# Side-chain swaps in a nanobody against an AlpA family phage regulatory protein

The target, an AlpA family phage regulatory protein from Gammaproteobacteria: MMRAESENNLLEAIFNEMQEIKRAFHADEDRLLKTSEVAKMTGITRASIIKMVEDGSFPEPDWVSESGYKRWWKSTIYTFFNKKQALAS

The starting nanobody, numbered sequentially along its chain: QVQLVESGGGLVQAGGSLRLSCAASESISSFRIMGWFRQAPGPEREFVATISLRSGNTYYRNSVKGRFTISRDNAKNTVYLQMNNMKPEDTAVYYCAAAYFGAFRLESEYDYWGQGTQVTVSS

Structure prediction before any mutation:
Amino acid sequence: MMRAESENNLLEAIFNEMQEIKRAFHADEDRLLKTSEVAKMTGITRASIIKMVEDGSFPEPDWVSESGYKRWWKSTIYTFFNKKQALAS
Amino acid sequence: QVQLVESGGGLVQAGGSLRLSCAASESISSFRIMGWFRQAPGPEREFVATISLRSGNTYYRNSVKGRFTISRDNAKNTVYLQMNNMKPEDTAVYYCAAAYFGAFRLESEYDYWGQGTQVTVSS
């Protein structure tokens, strides 16, 4: 019983993550977001995002320019927050 | 199913060196992050070091900076932790971890874990 319930919770989390990835992959709207767009999307300030990347509490950018401009795929951000939500529940 | 296998643990004198290896059953270039956590007696695993497999950036717990070095060998699907100038407080079970997504510092961000290898530093 408990093993089946624990297994179901894990399978549900994996299934939801897979569905979000499939949705983002098939959506023509996935795109690279700059730090300001990530800030608007998440409600986290630009300065905090930068500090959180350095201290390991936020995902690294998917792309960084030679001059240091940072970009994240929208799906990277979406998956990150869905993963945290699944683990918290 | 991804498998991670640690090796290289053991007993070392304070001030000595040890190198841990973590061999993955699949190409490590498919992961976003791979790293090492450790658990001394107590409930929580603590972050030690991570390498970002896309950027090559390395990140370290402050207490190990300058002493530990994380590196990789893509051809062998292996990540290494070189531990120099070891101290008794480094005594712990060391775990290799990997993830396709996430941030590097919290153990909850890692999806795959090895079984652990004991490292003991005698004074």

Every structure and binding outcome here comes from computation, not experiment.

## Step 1: F101L

What happens when leucine replaces phenylalanine in the binder's CDR3?

The swap is predicted to strengthen binding, and this design becomes the running best. The starting nanobody cannot be placed reliably on the target, whereas L101 now rests against the target's helical T79 and F80. Leucine may fit there more easily than a rigid ring.

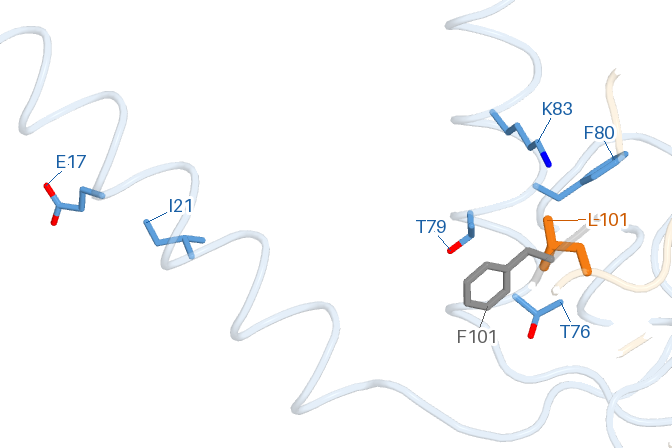
F101L, with the old side chain gray, the new one orange and target residues, including T79 and F80, blue. Throughout, dashed lines are the polar contacts of just the one model drawn; the text counts only contacts that most of the models share.

## Step 2: R54Y

How does tyrosine fare in place of this CDR2 arginine?

It underperforms in silico and is dropped. R54 forms a salt bridge with target D62; tyrosine instead hydrogen-bonds to that residue's backbone and lies against D62 and W63. Binder E109 also loses its bridge to target K84, so the added packing may not repay the lost charge pairs.

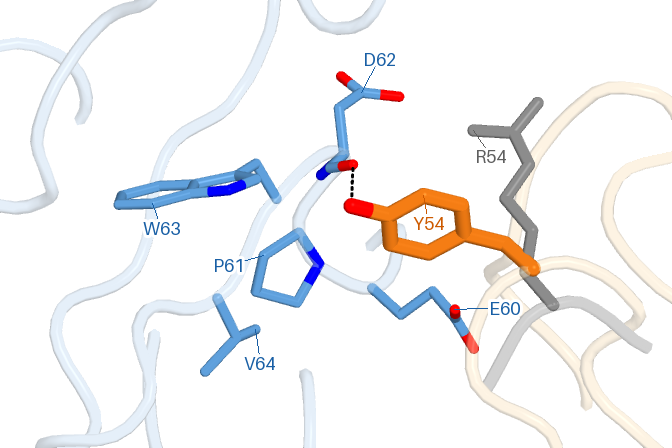
R54Y beside target D62 and W63.

## Step 3: Y59W+L101G

What comes of tryptophan in CDR2 together with glycine in CDR3?

The pair is predicted to bind far worse and is discarded. Y59 hydrogen-bonds to target E60 and L101 touches target T79 and F80, but the variant has no dependable binding position. Losing either the hydroxyl or the leucine side chain could be responsible.

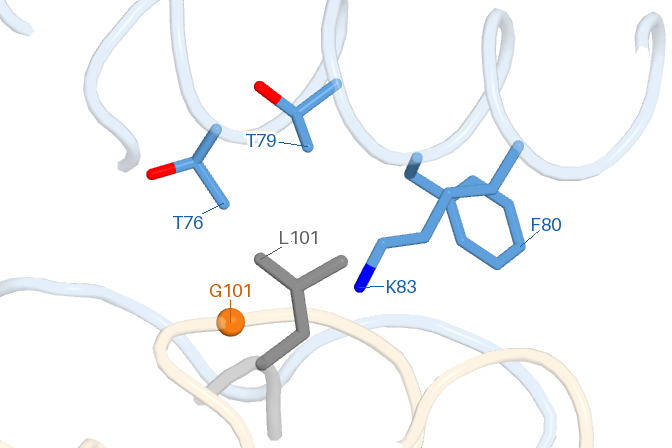
L101G near target T76, T79, F80 and K83.

## Step 4: Y59N

What does asparagine alone do at binder position 59?

It makes the nanobody much less likely to bind, by the model, so Y59 stays. No convincing complex emerges. Asparagine can donate hydrogen bonds, but is probably too short to reach target E60 as tyrosine does.

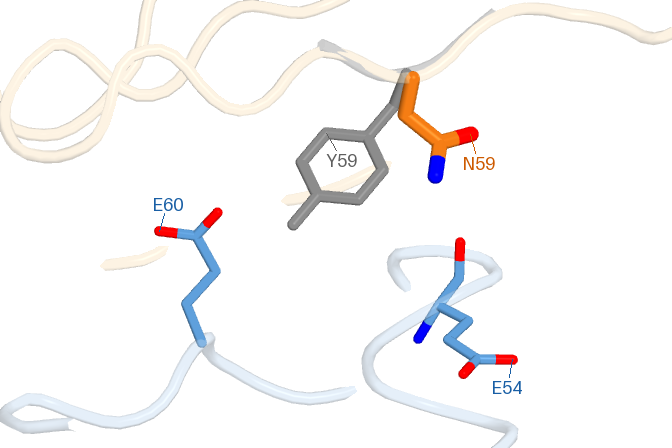
Y59N overlaid on the earlier design's pose, near target E54 and E60.

## Step 5: G102I+A103W

What follows from enlarging two neighboring CDR3 residues?

The change is predicted to be strongly deleterious and is not kept. G102 only grazes target F58, P59 and E60, while A103 nestles against target F58, P59 and F80. With both enlarged, the binder's placement is uncertain, perhaps because one or both crowd this loop.

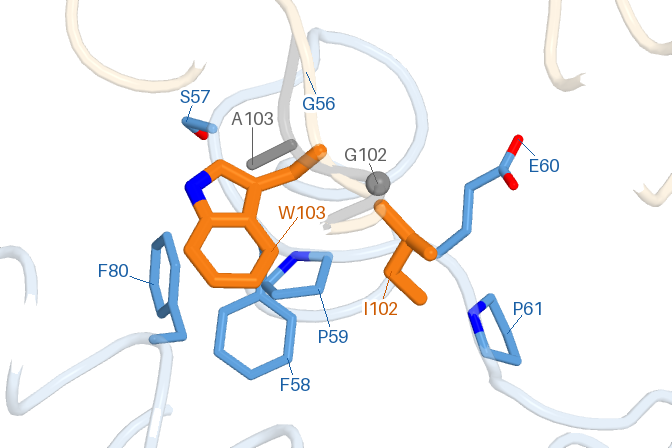
G102I+A103W overlaid on the earlier design's pose, near target F58, P59, E60 and F80.

## Step 6: L101R+E107A

How does CDR3 respond to gaining an arginine and losing a glutamate?

The variant greatly underperforms the running best in silico and is set aside. It finds no clear orientation on the target. Binder E107 has no lasting contact to lose, so suspicion falls on placing a charge where L101 meets target T79 and F80, though neither swap is tested alone.

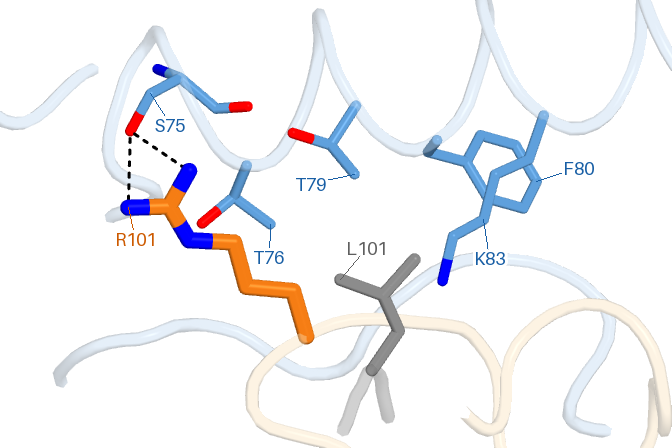
L101R near target T76, T79, F80 and K83.

## Step 7: G102L+F104N

What if CDR3 takes leucine at 102 and asparagine at 104?

Binding is predicted to weaken sharply, and neither swap is retained. In the running best, G102 skims the target loop, and F104 covers target D55 and G56 with a backbone hydrogen bond to the latter. The variant cannot be positioned reliably; added bulk, the missing ring or both may be why.

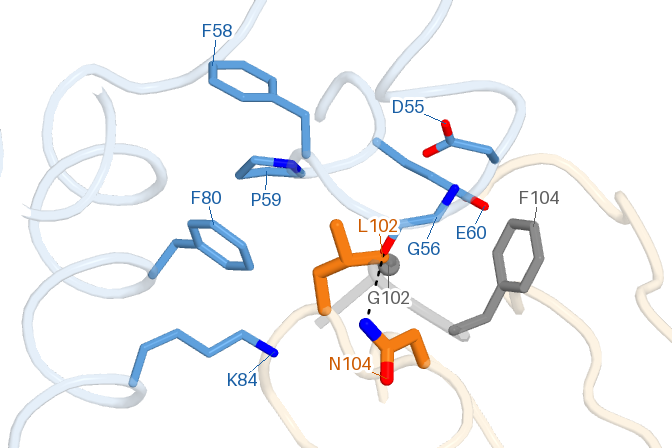
G102L+F104N beside target D55, G56, F58, P59 and E60.

## Step 8: E109M

What is the effect of trading a CDR3 glutamate for methionine?

The design is predicted to bind far better and becomes the running best. E109's salt bridge with target K84 gives way to methionine packing against target F80, K83 and K84, while the backbone hydrogen bond to K83 persists. The aromatic ring and the lysines' hydrocarbon stems plausibly suit a nonpolar partner. Elsewhere, binder S55 and N57 gain hydrogen bonds to target E60, and binder R32 loses its salt bridge there.

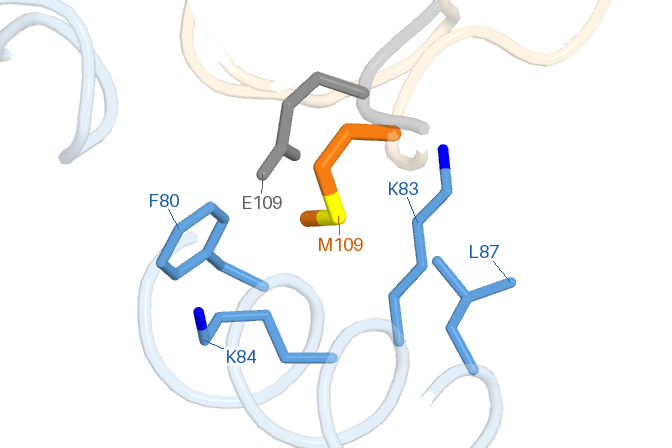
E109M beside target F80, K83, K84 and L87.

## Step 9: S108M+D111K

How do methionine and lysine fare on either side of binder M109?

Together they are predicted to be highly deleterious, so both are dropped. M108 leans on target L87, which serine hardly reaches, but K111 forfeits D111's salt bridge with target K83 and may repel that lysine. Hydrogen bonds from binder R32, S55 and N57 to target E60 also disappear.

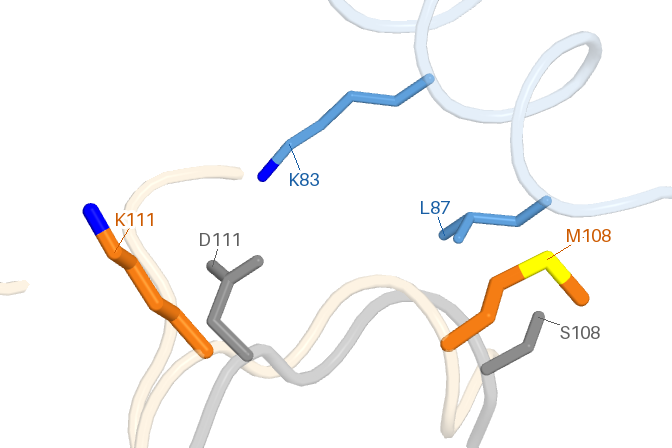
S108M+D111K beside target K83 and L87.

## Step 10: L101F+F104Y

What happens with phenylalanine at binder position 101 and tyrosine at 104?

By the model, this design is far less likely to bind, and the running best stands. Y104 adds hydrogen bonds to the target backbone at E54 and G56. F101, however, keeps only target T79, losing leucine's contacts with T76, F80 and K83. That echoes step 1, although Y104 may share the cost.

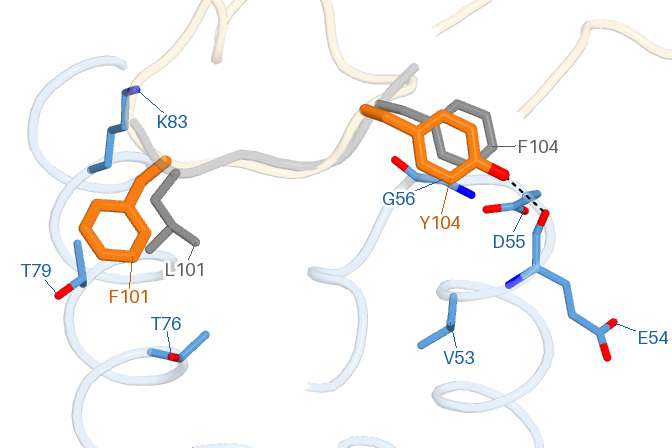
L101F+F104Y near target E54, D55, G56, T76, T79 and K83.

## Step 11: A103V+M109F

What do larger nonpolar residues do at binder positions 103 and 109?

The pair outperforms the running best in silico and is carried forward. V103 retains alanine's contacts with target S57, F58 and F80 and adds P59. F109 retains methionine's contacts and adds target L87. Binder G102 gains a backbone hydrogen bond with target E60, while binder R54, S55 and N57 lose polar contacts. Fuller packing may explain the gain, but neither swap can be credited alone.

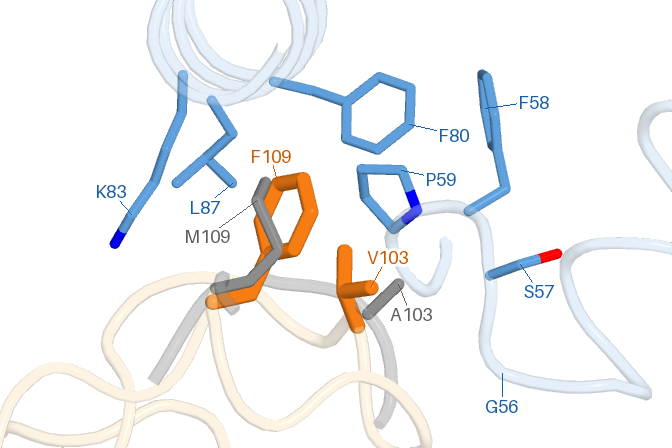
A103V+M109F near target S57, F58, P59, F80, K83 and L87.

## Step 12: G102L

How does leucine at binder position 102 do by itself?

It is predicted to weaken binding greatly, so glycine remains. Leucine preserves the backbone bond with target E60 and adds packing there, but binder S52 loses its hydrogen bond to that glutamate. A side chain here may disturb E60's other partners.

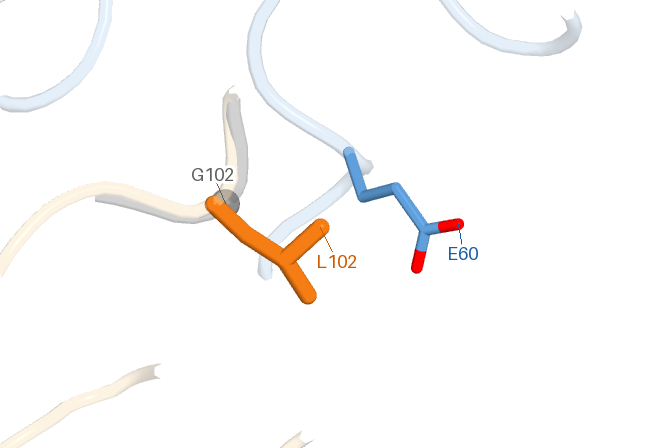
G102L beside target E60.

## Step 13: L101I+F104L

What results from exchanging two hydrophobic CDR3 residues for other hydrophobic ones?

The variant is predicted to bind much worse and is discarded. I101 touches target T79 and F80 as leucine does. L104 holds on to target G56 but loses the ring's contacts with E54 and D55, and binder V103 slips off target F58. This suggests that the ring matters, without clearing isoleucine.

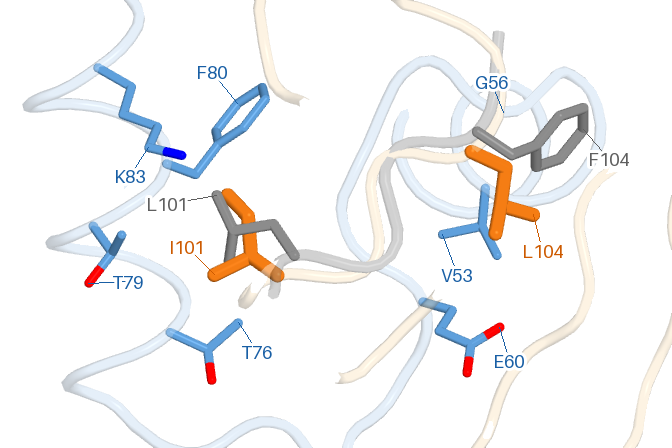
L101I+F104L near target G56, T79 and F80.

## Step 14: S52R

What does arginine do in place of a CDR2 serine facing target E60?

It underperforms by a wide margin in silico, and S52 stays. Serine's hydrogen bond becomes a salt bridge with added packing, but binder Y59 loses its bond to target E60, and binder R32 its bond to the backbone of target P61. The long side chain seems to displace useful neighbors.

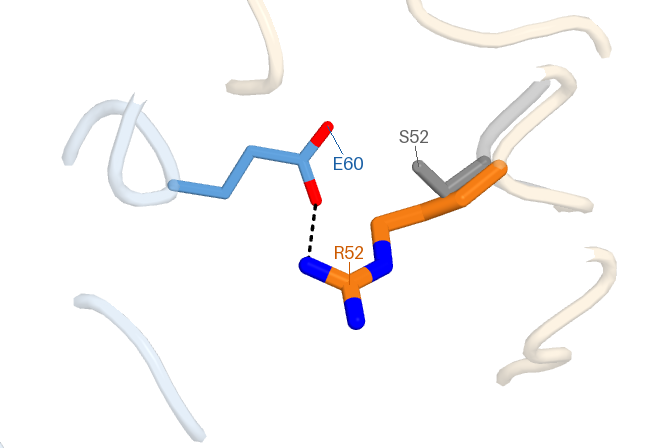
S52R beside target E60.

## Step 15: V103P

How does proline compare with valine in CDR3?

Proline is predicted to be strongly deleterious and is not adopted. It still meets target S57, F58 and F80 but misses P59, and the backbone bond between binder G102 and target E60 is lost. Its ring may restrict the loop to a less suitable shape.

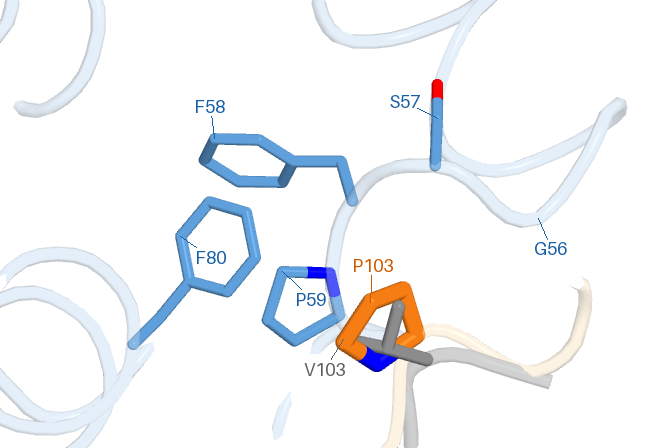
V103P beside target S57, F58, P59 and F80.

## Step 16: G102R

What happens when binder position 102 carries a positive charge?

The nanobody becomes far less likely to bind, by the model, so G102 is kept. Arginine maintains the backbone bond with target E60, adds hydrogen bonds to the target backbone at E60 and P61, and forms a salt bridge with D62. Yet binder R32 and S52 lose their bonds to target P61 and E60, respectively. The contacts alone do not explain so large a drop; glycine's flexibility may matter.

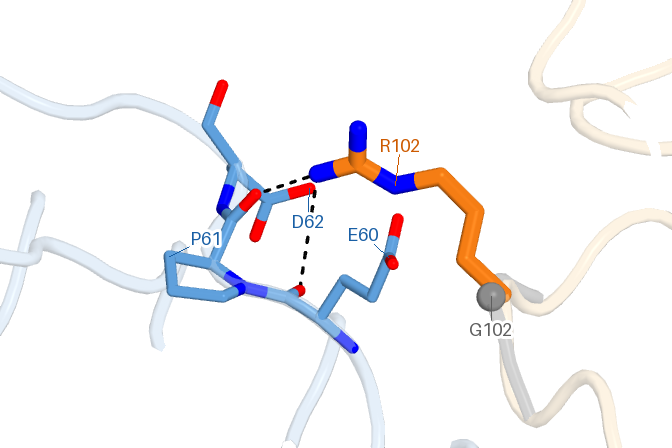
G102R beside target E60, P61 and D62.

## The design with F101L+A103V+E109F

The best design overall comes from step 11: QVQLVESGGGLVQAGGSLRLSCAASESISSFRIMGWFRQAPGPEREFVATISLRSGNTYYRNSVKGRFTISRDNAKNTVYLQMNNMKPEDTAVYYCAAAYLGVFRLESFYDYWGQGTQVTVSS

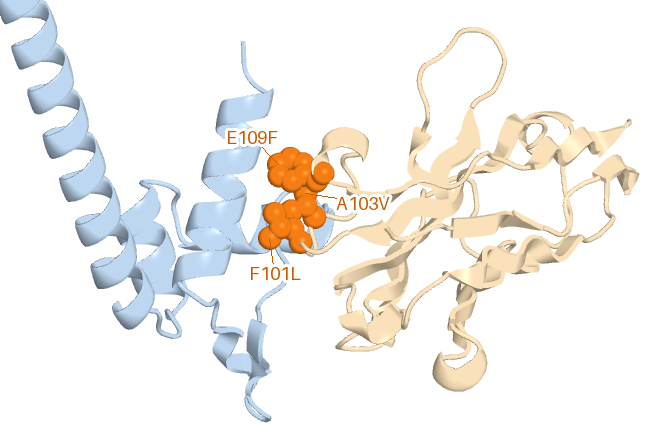
The whole final complex, with the target pale blue, the binder pale orange and the side chains changed by F101L+A103V+E109F as orange spheres.

## What this target wants from a binder

The predictions favor a nonpolar CDR3 surface around target F80: leucine at binder position 101, a compact residue such as valine at 103, and methionine or phenylalanine at 109. Binder F104 extends this surface over target E54, D55 and G56, while binder D111 pairs with target K83.

Around target E60, they favor keeping the binder's hydrogen-bonding set of R32, S52, Y59 and the backbone of G102. Arginine is also preferred to tyrosine at binder position 54.

In the binder, they disfavor bulk at 102, arginine at 52, asparagine at 59 and proline at 103. Replacing L101, F104 or D111, or putting tryptophan at 103, also looks costly, though that evidence comes mostly from paired swaps. A new salt bridge is no guarantee of better predicted binding, especially when neighboring hydrogen bonds are lost.